Notebook on a minibinder against a bacterial thioesterase

An arginine near the end of the target's chain is the most distinctive feature of this site: a long, positively charged side chain on a helix, within reach of several acidic and polar residues of the binder. The target is a bacterial thioesterase, an enzyme of the class that cleaves thioester bonds, and the chain used may be one domain of it. The binder is a 94-residue minibinder.

Target sequence: MSSPQLPLASGLEATFEKVVPFEWTIAHYNPSLPAILSTPSMIAMMEIAAARAVECALPEGMMTLGTRIEIDHLKSCPQGSTVTAWARLDKIDGRFLYFEVEARHGNVVLGRGRVGRAIVDTKRFIKASGA

Starting binder sequence: GILSRMGKYYIGDKELDEAAYKELKELAKKKGVDDDSDDLEEVMKEIFEAAKEIKSETIRNYAFTFILFFVSDLEKEYGVDFDDFDKEFYKYNF

The predicted pose of the binder on its target:
Amino acid sequence: MSSPQLPLASGLEATFEKVVPFEWTIAHYNPSLPAILSTPSMIAMMEIAAARAVECALPEGMMTLGTRIEIDHLKSCPQGSTVTAWARLDKIDGRFLYFEVEARHGNVVLGRGRVGRAIVDTKRFIKASGA
Amino acid sequence: GILSRMGKYYIGDKELDEAAYKELKELAKKKGVDDDSDDLEEVMKEIFEAAKEIKSETIRNYAFTFILFFVSDLEKEYGVDFDDFDKEFYKYNF
């Protein structure tokens, strides 16, 4: 039986930081729009941070998948901005995990809210989904 | 037996972990699950069916998580195919 390196507990947190590339702007999909960070890309950064927050607290071969997104996108930032997404595990409901999340550019909050993720066995989930 | 091995998982809340293990064990015994059977997929399918009867949603979610972790360990340890079990288990998420 594999033991995780950390206990799974409320308060686990992580960040994910990225300089906003063109591909993560709304201009990538519609060139008539400004090159500002898209809502889906901001949320992806938050999801990455949430997955990282629990990575070392899951048994070997387990991962999380997103199940719920509840986010306010409050402010824009342009391509080339450094954005930091932060996530903290707030609630454990068995395999269902709920995180507080926030994305920032410097001291400016770009978005915040909550995401839910579920623990799955990576290989067996993929196999079951393909049947 | 198999049920006693499941009591070694810790998800993140000691009281909920203990409650889920206790309810799962009691329900499996009530339903006559053969804890010593060599047919591991059938045993785990029966344990999963028992867990569905747990009334508290939170305790049931913890029990499902124990089952998930344990099936993964059983597959690694014995090489047993859990394909039918997995199809039933994962429909509860998506």

No laboratory measurements stand behind these notes; structures and binding outcomes alike are computed predictions, and whether any of these designs really binds is unknown.

The arginine is target R124. In the starting model, binder E75 and D86 formed salt bridges with it, and binder S72 hydrogen-bonded to both R124 and target D121. Nearby, binder D83 paired with target K127. Binder helices 4 and 5 supplied most of the interface. Helix 4 also reached target D93, G94 and R95 through N61, Y62 and T65, and target P59, M62 and I119 through L68 and F69. Helix 5 placed Y90 against target V120 and F125, and the tail residue F94 lay on target L65, T67 and F125. Each variant below was compared with the parent sequence, meaning the best design at that point; only a variant predicted to be better replaced it.

The first variant carried N93F, on helix 5. Entry N93F — predicted effect: strongly unfavorable for binding, so the parent sequence stayed as it was. N93 had made only slight contact with target R95 and F96. The model did not settle on a pose for F93 that could be trusted, so its new contacts can't be described. One possible reason is size and polarity: a bulky, greasy ring replaced a small polar side chain beside a charged arginine.

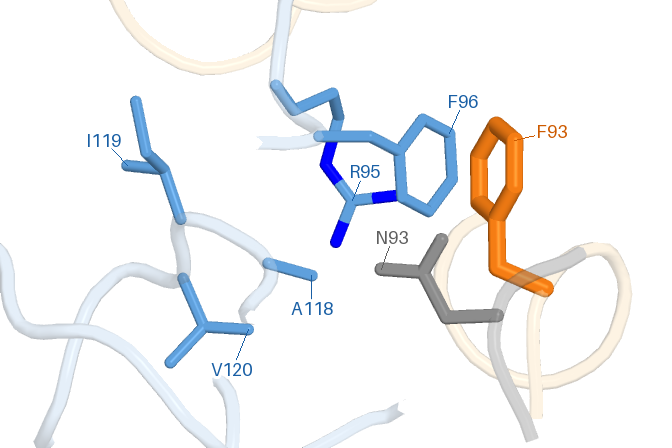
Close-up of N93F, with the old side chain in gray, the new one in orange and target residues, including R95 and F96, in blue. The close-ups each come from a single predicted structure, whose polar contacts are dashed; the description keeps to bonds found in a majority of the models.

Next came Y90V, also on helix 5. The complex between the target and the Y90V variant was predicted to bind far less tightly than the parent sequence, which was kept. Y90 had packed on target V120 and F125 and hydrogen-bonded to the backbone of target D121. Valine has neither an aromatic ring nor a hydroxyl, so it probably could not replace either part of that contact. The variant's own placement was too uncertain to read.

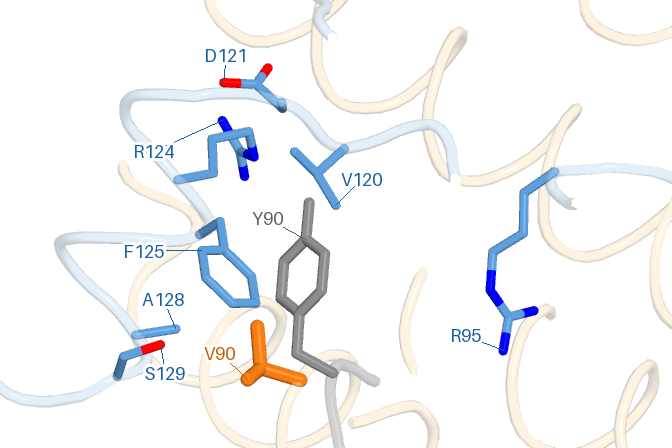
Close-up of Y90V, with target residues V120, D121 and F125 among those drawn.

The next variant paired E75S on helix 4 with D86E on helix 5. Binding to the target was what was examined for the E75S and D86E variant, and the predicted result was a large loss relative to the parent sequence, so neither swap was carried forward. Both original residues had formed salt bridges with target R124. Serine has no charge to offer, while glutamate keeps the charge on a longer side chain that may not fit the same space. No reliable pose emerged, and the two effects can't be separated here.

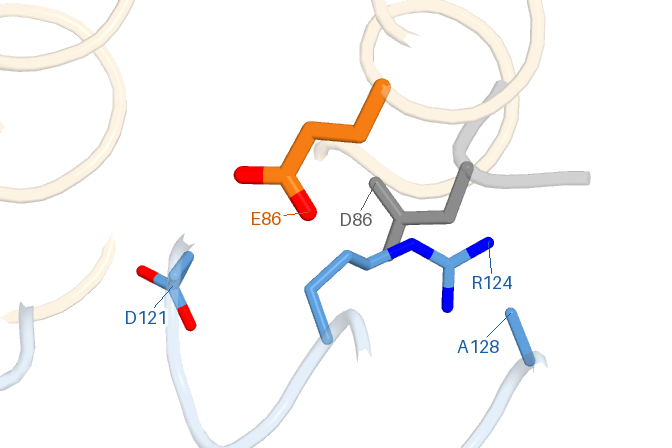
Close-up of D86E, with target residues D121, R124 and A128 drawn.

Y90I and F94L were then tried together, one on helix 5 and the other in the tail. For binding to the target, Y90I with F94L was predicted to be harmful, and the parent sequence remained. Y90 had its contacts with target V120, F125 and the D121 backbone; F94 had packed on target L65, T67 and F125. Both swaps removed an aromatic ring, and the first also removed a hydroxyl, which may explain the loss. The modelled pose was again too unsure to show what replaced those contacts, or which swap cost more.

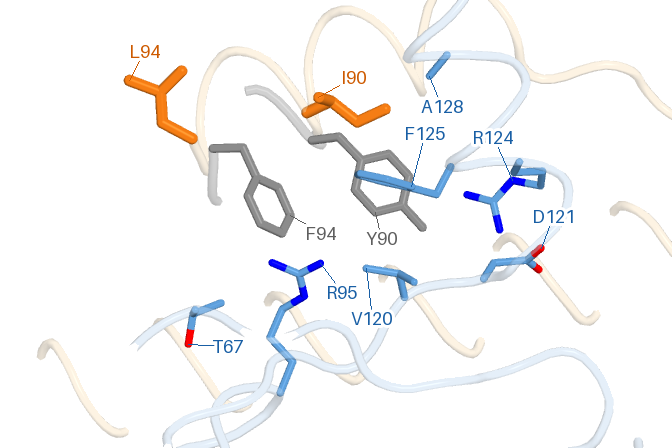
Close-up of F94L and Y90I, the variant laid onto the earlier design's pose, with target residues T67, V120, D121 and F125 among those drawn.

Y9W, in a loop, was combined with S72R on helix 4. Predicted consequence of Y9W with S72R: weakened binding, with neither swap kept. W9 still lay against target M1, as Y9 had. R72 formed a salt bridge with target D121, packed on target M62 and D121, and hydrogen-bonded to the backbone of target E60, but the S72 link to target R124 was gone. Binder I11 also lost target G94, and L68 lost target I119. A second positive charge near R124 may have been unwelcome, though the pair leaves the cause open.

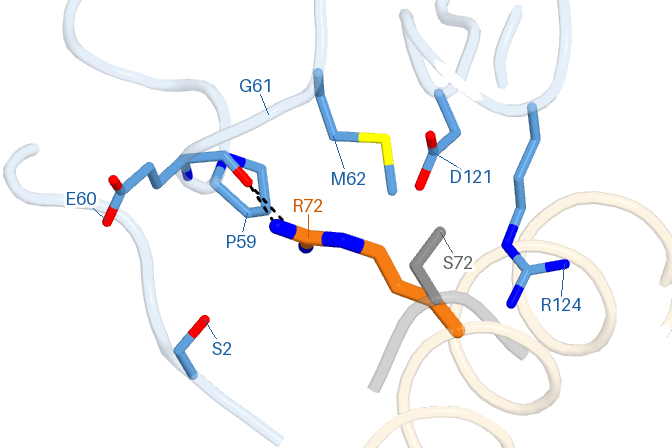
Close-up of S72R, with target residues E60, M62, D121 and R124 among those drawn.

F69Y changed a helix 4 residue that had packed on target P59, M62 and I119. Should F69Y be adopted, the target was predicted to be held more tightly than by the parent sequence; the swap was carried forward. Y69 packed on target M1, P59 and M62, no longer on I119. Binder D73 gained a hydrogen bond to the backbone of target M1, while T58 lost its bond to target D93 and Y62 lost its bond to the backbone of target I92. Tyrosine keeps the aromatic ring for the methionines and proline, but these mixed changes do not fully explain the gain.

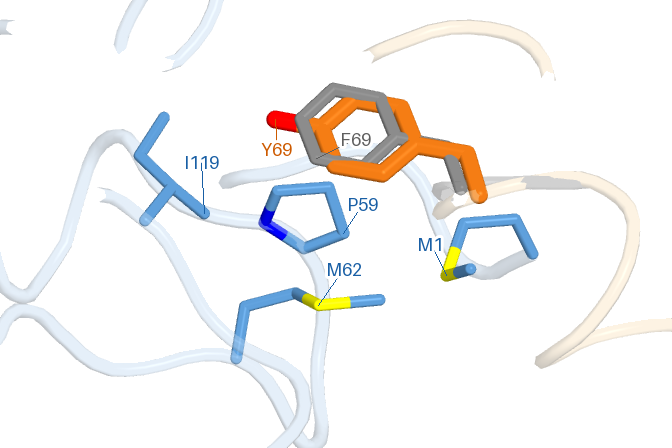
Close-up of F69Y, with target residues M1, P59, M62 and I119 drawn.

With Y69 in the parent sequence, F85A was tried on helix 5. Entry F85A — predicted effect: strongly unfavorable for binding, and the swap was dropped. F85 had touched target R124 only lightly, and A85 made no lasting contact. Elsewhere, binder F89 lost its packing on target R95, although K76 gained a hydrogen bond to the backbone of target E60 and N93 gained one to target R95. So little direct contact was at stake that the cost may lie inside the binder, where a large hydrophobic side chain was cut to a methyl group.

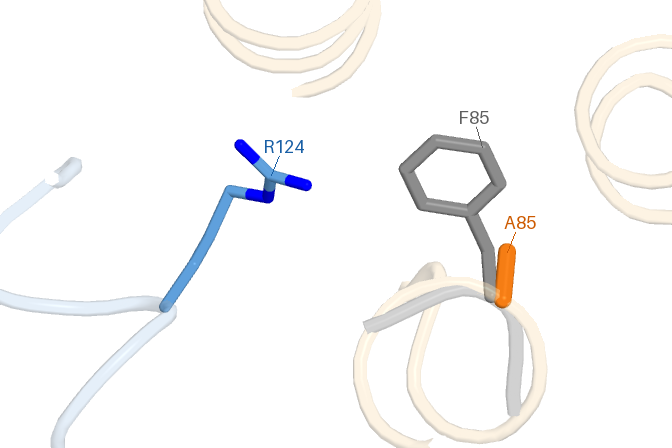
Close-up of F85A, with target residue R124 drawn.

G12E placed a charged side chain in a loop where glycine had only grazed target L8 and I92. The complex between the target and the G12E variant was predicted to bind far less tightly than the parent sequence, which stayed. E12 packed on target I92, and binder T65 gained contact with target G94, but the neighboring I11 lost its own contact with G94. Glycine has no side chain, so the added bulk may have crowded this loop.

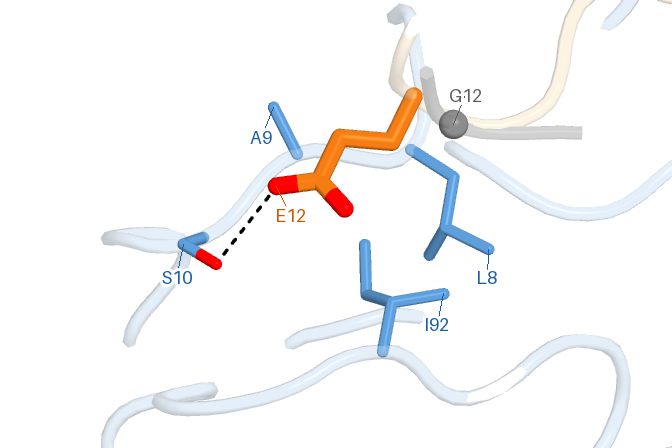
Close-up of G12E, with target residues L8 and I92 among those drawn.

N61E changed a helix 4 residue that had hydrogen-bonded to target D93 and packed on D93 and F96. Binding to the target was what was examined for the N61E variant, and the predicted result was a large loss relative to the parent sequence, which was retained. E61 formed a salt bridge with target R95 and still packed on F96, but contact with D93 disappeared. Repulsion between two negative charges is a likely reason. Binder F89 also lost target R95, E75 lost its packing on target R124, and I11 lost G94; new contacts from K76 and N93 did not make up for this in the prediction.

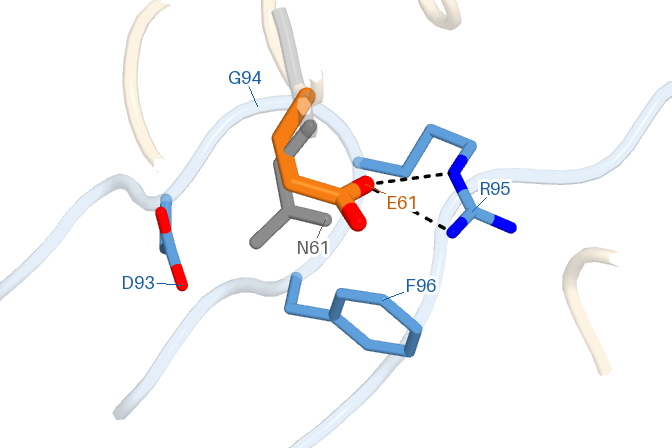
Close-up of N61E, with target residues D93, G94, R95 and F96 drawn.

T65Q on helix 4 was joined to F94V in the tail. For binding to the target, T65Q with F94V was predicted to be very harmful, so neither was carried forward. T65 had hydrogen-bonded to the backbone of target R95 and packed on that residue; Q65 packed on target G94, R95 and I119 without the hydrogen bond. V94 kept target F125 but lost L65 and T67. The smaller valine probably left part of that hydrophobic contact unfilled. The variant does not show how the damage divides between the two swaps.

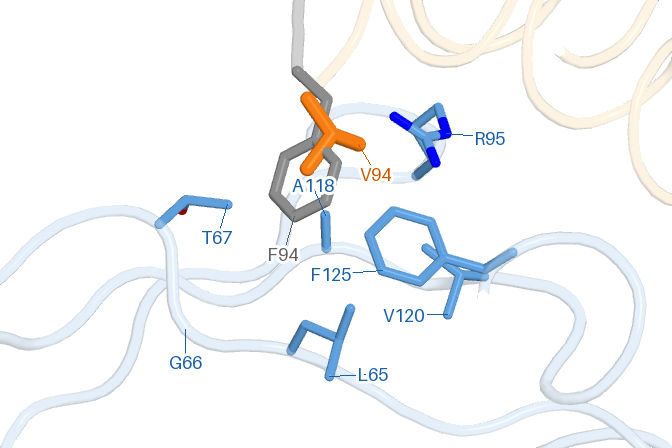
Close-up of F94V, with target residues L65, T67 and F125 among those drawn.

Y69R on helix 4 and D83Q on helix 5 were tested together. Predicted consequence of Y69R with D83Q: severely weakened binding, and the parent sequence was unchanged. Y69 had packed on target M1, P59 and M62, while D83 had formed a salt bridge with target K127. Arginine has no aromatic ring for the first patch, and neutral glutamine cannot form a salt bridge at the second. Either loss could matter; the model was too uncertain to show the new contacts.

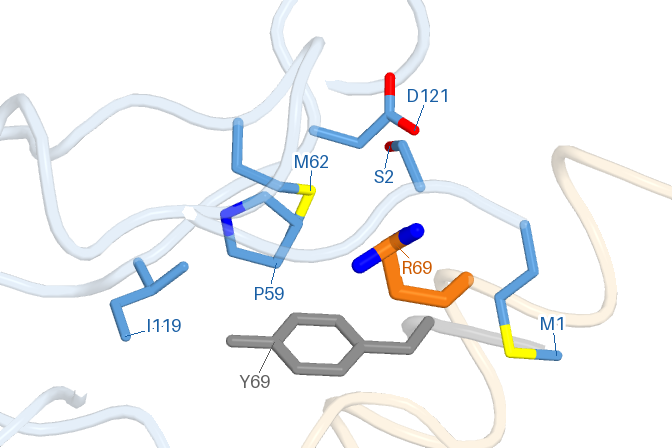
Close-up of Y69R, with target residues M1, P59 and M62 among those drawn.

T58H on helix 4 came with K87W on helix 5. Should T58H and K87W be adopted, the target was predicted to be held more weakly, and both were left out. H58 hydrogen-bonded to and packed on target D93, where T58 had made only slight contact. W87 lost the faint contact K87 had with target A128. Binder Y62 and T65 even gained contacts with the I92 backbone and G94. The listed contacts therefore do not explain the loss.

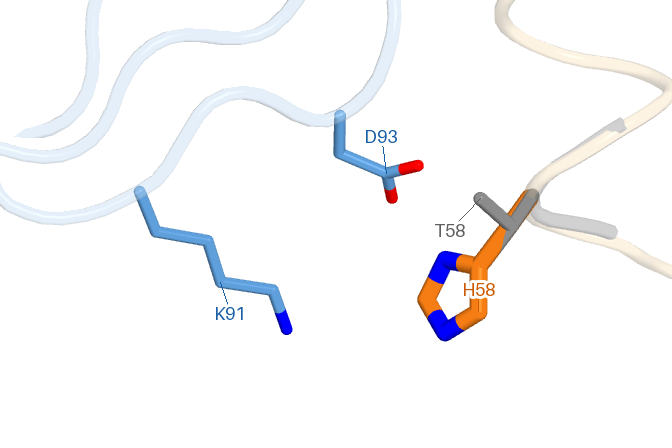
Close-up of T58H, with target residues K91 and D93 drawn.

G12E returned, this time with D73S on helix 4. Entry G12E with D73S — predicted effect: strongly unfavorable for binding, leaving the parent sequence in place. E12 packed on target L8 and I92. D73 had hydrogen-bonded to the backbone of target M1 and packed on it; S73 only brushed that residue. Serine's shorter, uncharged side chain may have been too small to keep the hold, but bulk at position 12 could account for the loss as well.

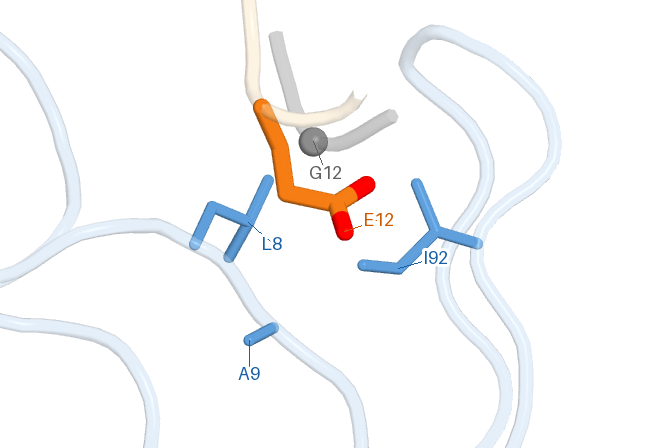
Close-up of G12E in the variant that also carried D73S, with target residues L8, A9 and I92 drawn.

Y62F and F66L were both on helix 4. The complex between the target and the Y62F and F66L variant was predicted to bind more tightly than the parent sequence, and both swaps were carried forward. Y62 had packed on target D93 and G94; F62 packed on those and I92. Neither F66 nor L66 made steady contact with the target. Binder Y10 gained packing on target L8 and a hydrogen bond to its backbone, and T65 gained G94. Removing a hydroxyl that had no target hydrogen bond in the parent model may have suited the contact with I92, but the gain belongs to the pair.

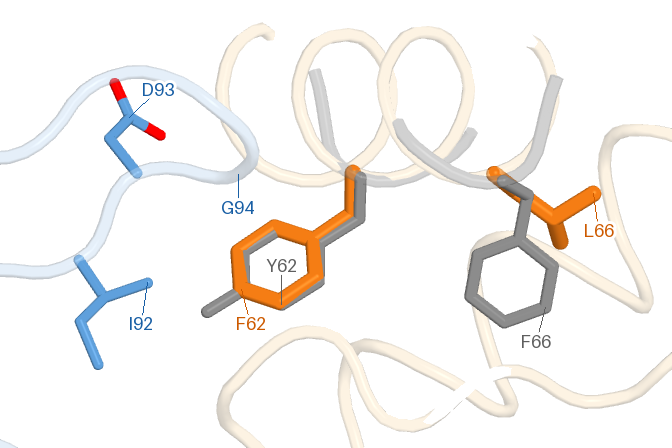
Close-up of Y62F and F66L, with target residues I92, D93 and G94 drawn.

Y10E in a loop was combined with E75S on helix 4. Binding to the target was what was examined for the Y10E and E75S variant, and the predicted result was near parity with the parent sequence, which was kept. Y10 had packed on target P7 and L8 and hydrogen-bonded to the L8 backbone; E10 made no steady contact. S75 replaced the salt bridge to target R124 with a hydrogen bond. Glutamate lacks the ring that had covered the proline and leucine, yet the overall prediction hardly moved, and one swap may have offset the other.

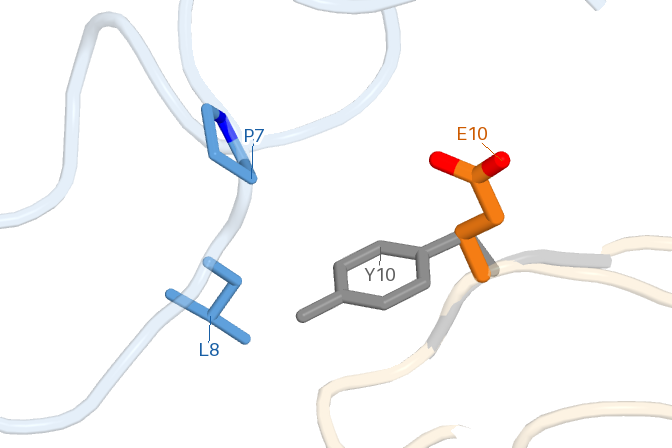
Close-up of Y10E, with target residues P7 and L8 drawn.

V43I on helix 3 was then joined to E75S. For binding to the target, V43I with E75S was predicted to be beneficial, and both entered the parent sequence. Position 43 had no steady target contact before or after, so any effect there would be indirect. S75 again hydrogen-bonded to target R124 in place of the salt bridge made by E75. A small polar side chain can still serve this arginine, though the contacts do not show why the pair improved the prediction.

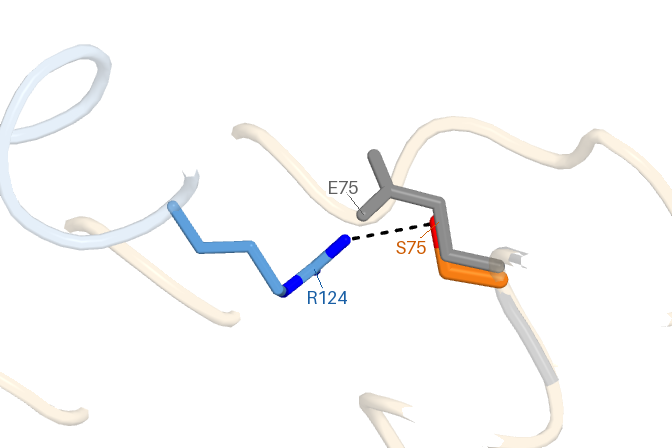
Close-up of E75S, with target residue R124 drawn.

G12L put a hydrophobic side chain at the loop glycine. Predicted consequence of G12L: severely weakened binding, so glycine stayed. L12 packed on target L8 and G94, but binder Y10 lost its contact with target P7 and its hydrogen bond to the L8 backbone, and I11 lost G94. Binder F82 gained a backbone hydrogen bond to target R124, and K87 gained packing on A128. As with glutamate, added bulk at position 12 is a plausible cause.

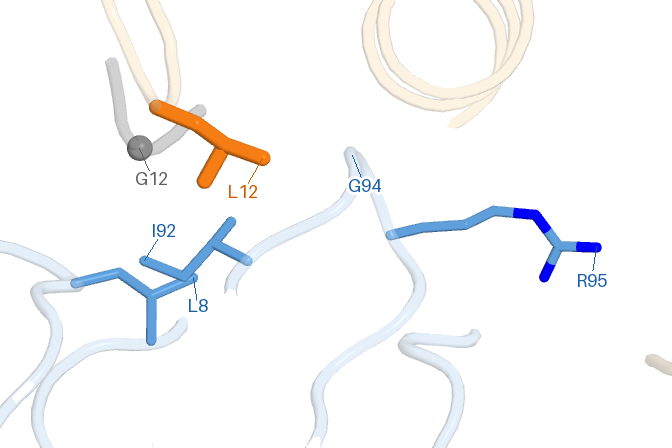
Close-up of G12L, with target residues L8, I92, G94 and R95 drawn.

The overall best design was the parent sequence at this point, carrying V43I, Y62F, F66L, F69Y and E75S. It was predicted to bind far better than the starting design, with a confidently modelled interface.

Final binder sequence: GILSRMGKYYIGDKELDEAAYKELKELAKKKGVDDDSDDLEEIMKEIFEAAKEIKSETIRNFAFTLILYFVSDLSKEYGVDFDDFDKEFYKYNF

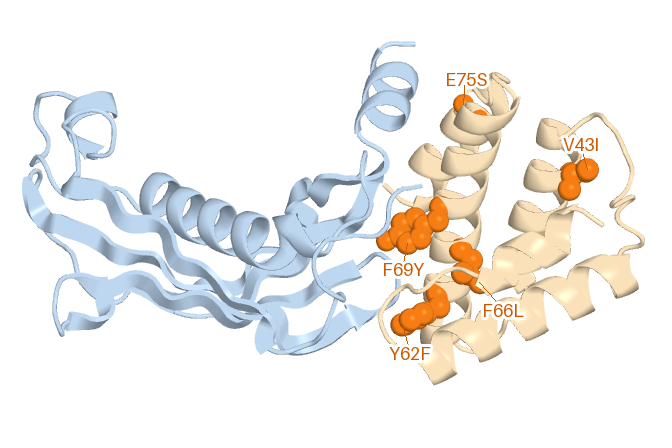
The whole final complex, with the target in pale blue, the binder in pale orange and the side chains that differ from the start shown as orange spheres.

For this target, the predictions favor a binder that meets each patch with a matching side chain. Around target R124 and K127, they favor acidic or small polar groups: D86 and D83 form salt bridges, while S75 and S72 hydrogen-bond to R124 and D121. Serine at 75 appeared in a variant predicted to be better, so a charge there does not seem essential. The cases for D86 over glutamate and D83 over glutamine rest on paired swaps and remain less certain.

Target V120, F125 and the D121 backbone favor tyrosine at 90, since valine alone was predicted to be much worse. Phenylalanine at 94 covers L65, T67 and F125; smaller replacements did poorly, but only in company. Tyrosine at 69 suits M1, P59 and M62, and D73 can add a hydrogen bond to the M1 backbone. Near D93, the neutral, polar N61 is favored over an acid. T65 can reach the R95 backbone, and phenylalanine at 62 fits beside I92 and G94, though neither swap at those two positions was tested alone.

Glycine at 12 has the steadiest support: both glutamate and leucine were predicted to be far worse on their own. The predictions also advise against a large ring at 93 and against trimming F85, despite its slight contact with the target. New contacts alone are a poor guide, since several variants gained them and were still predicted to bind less well.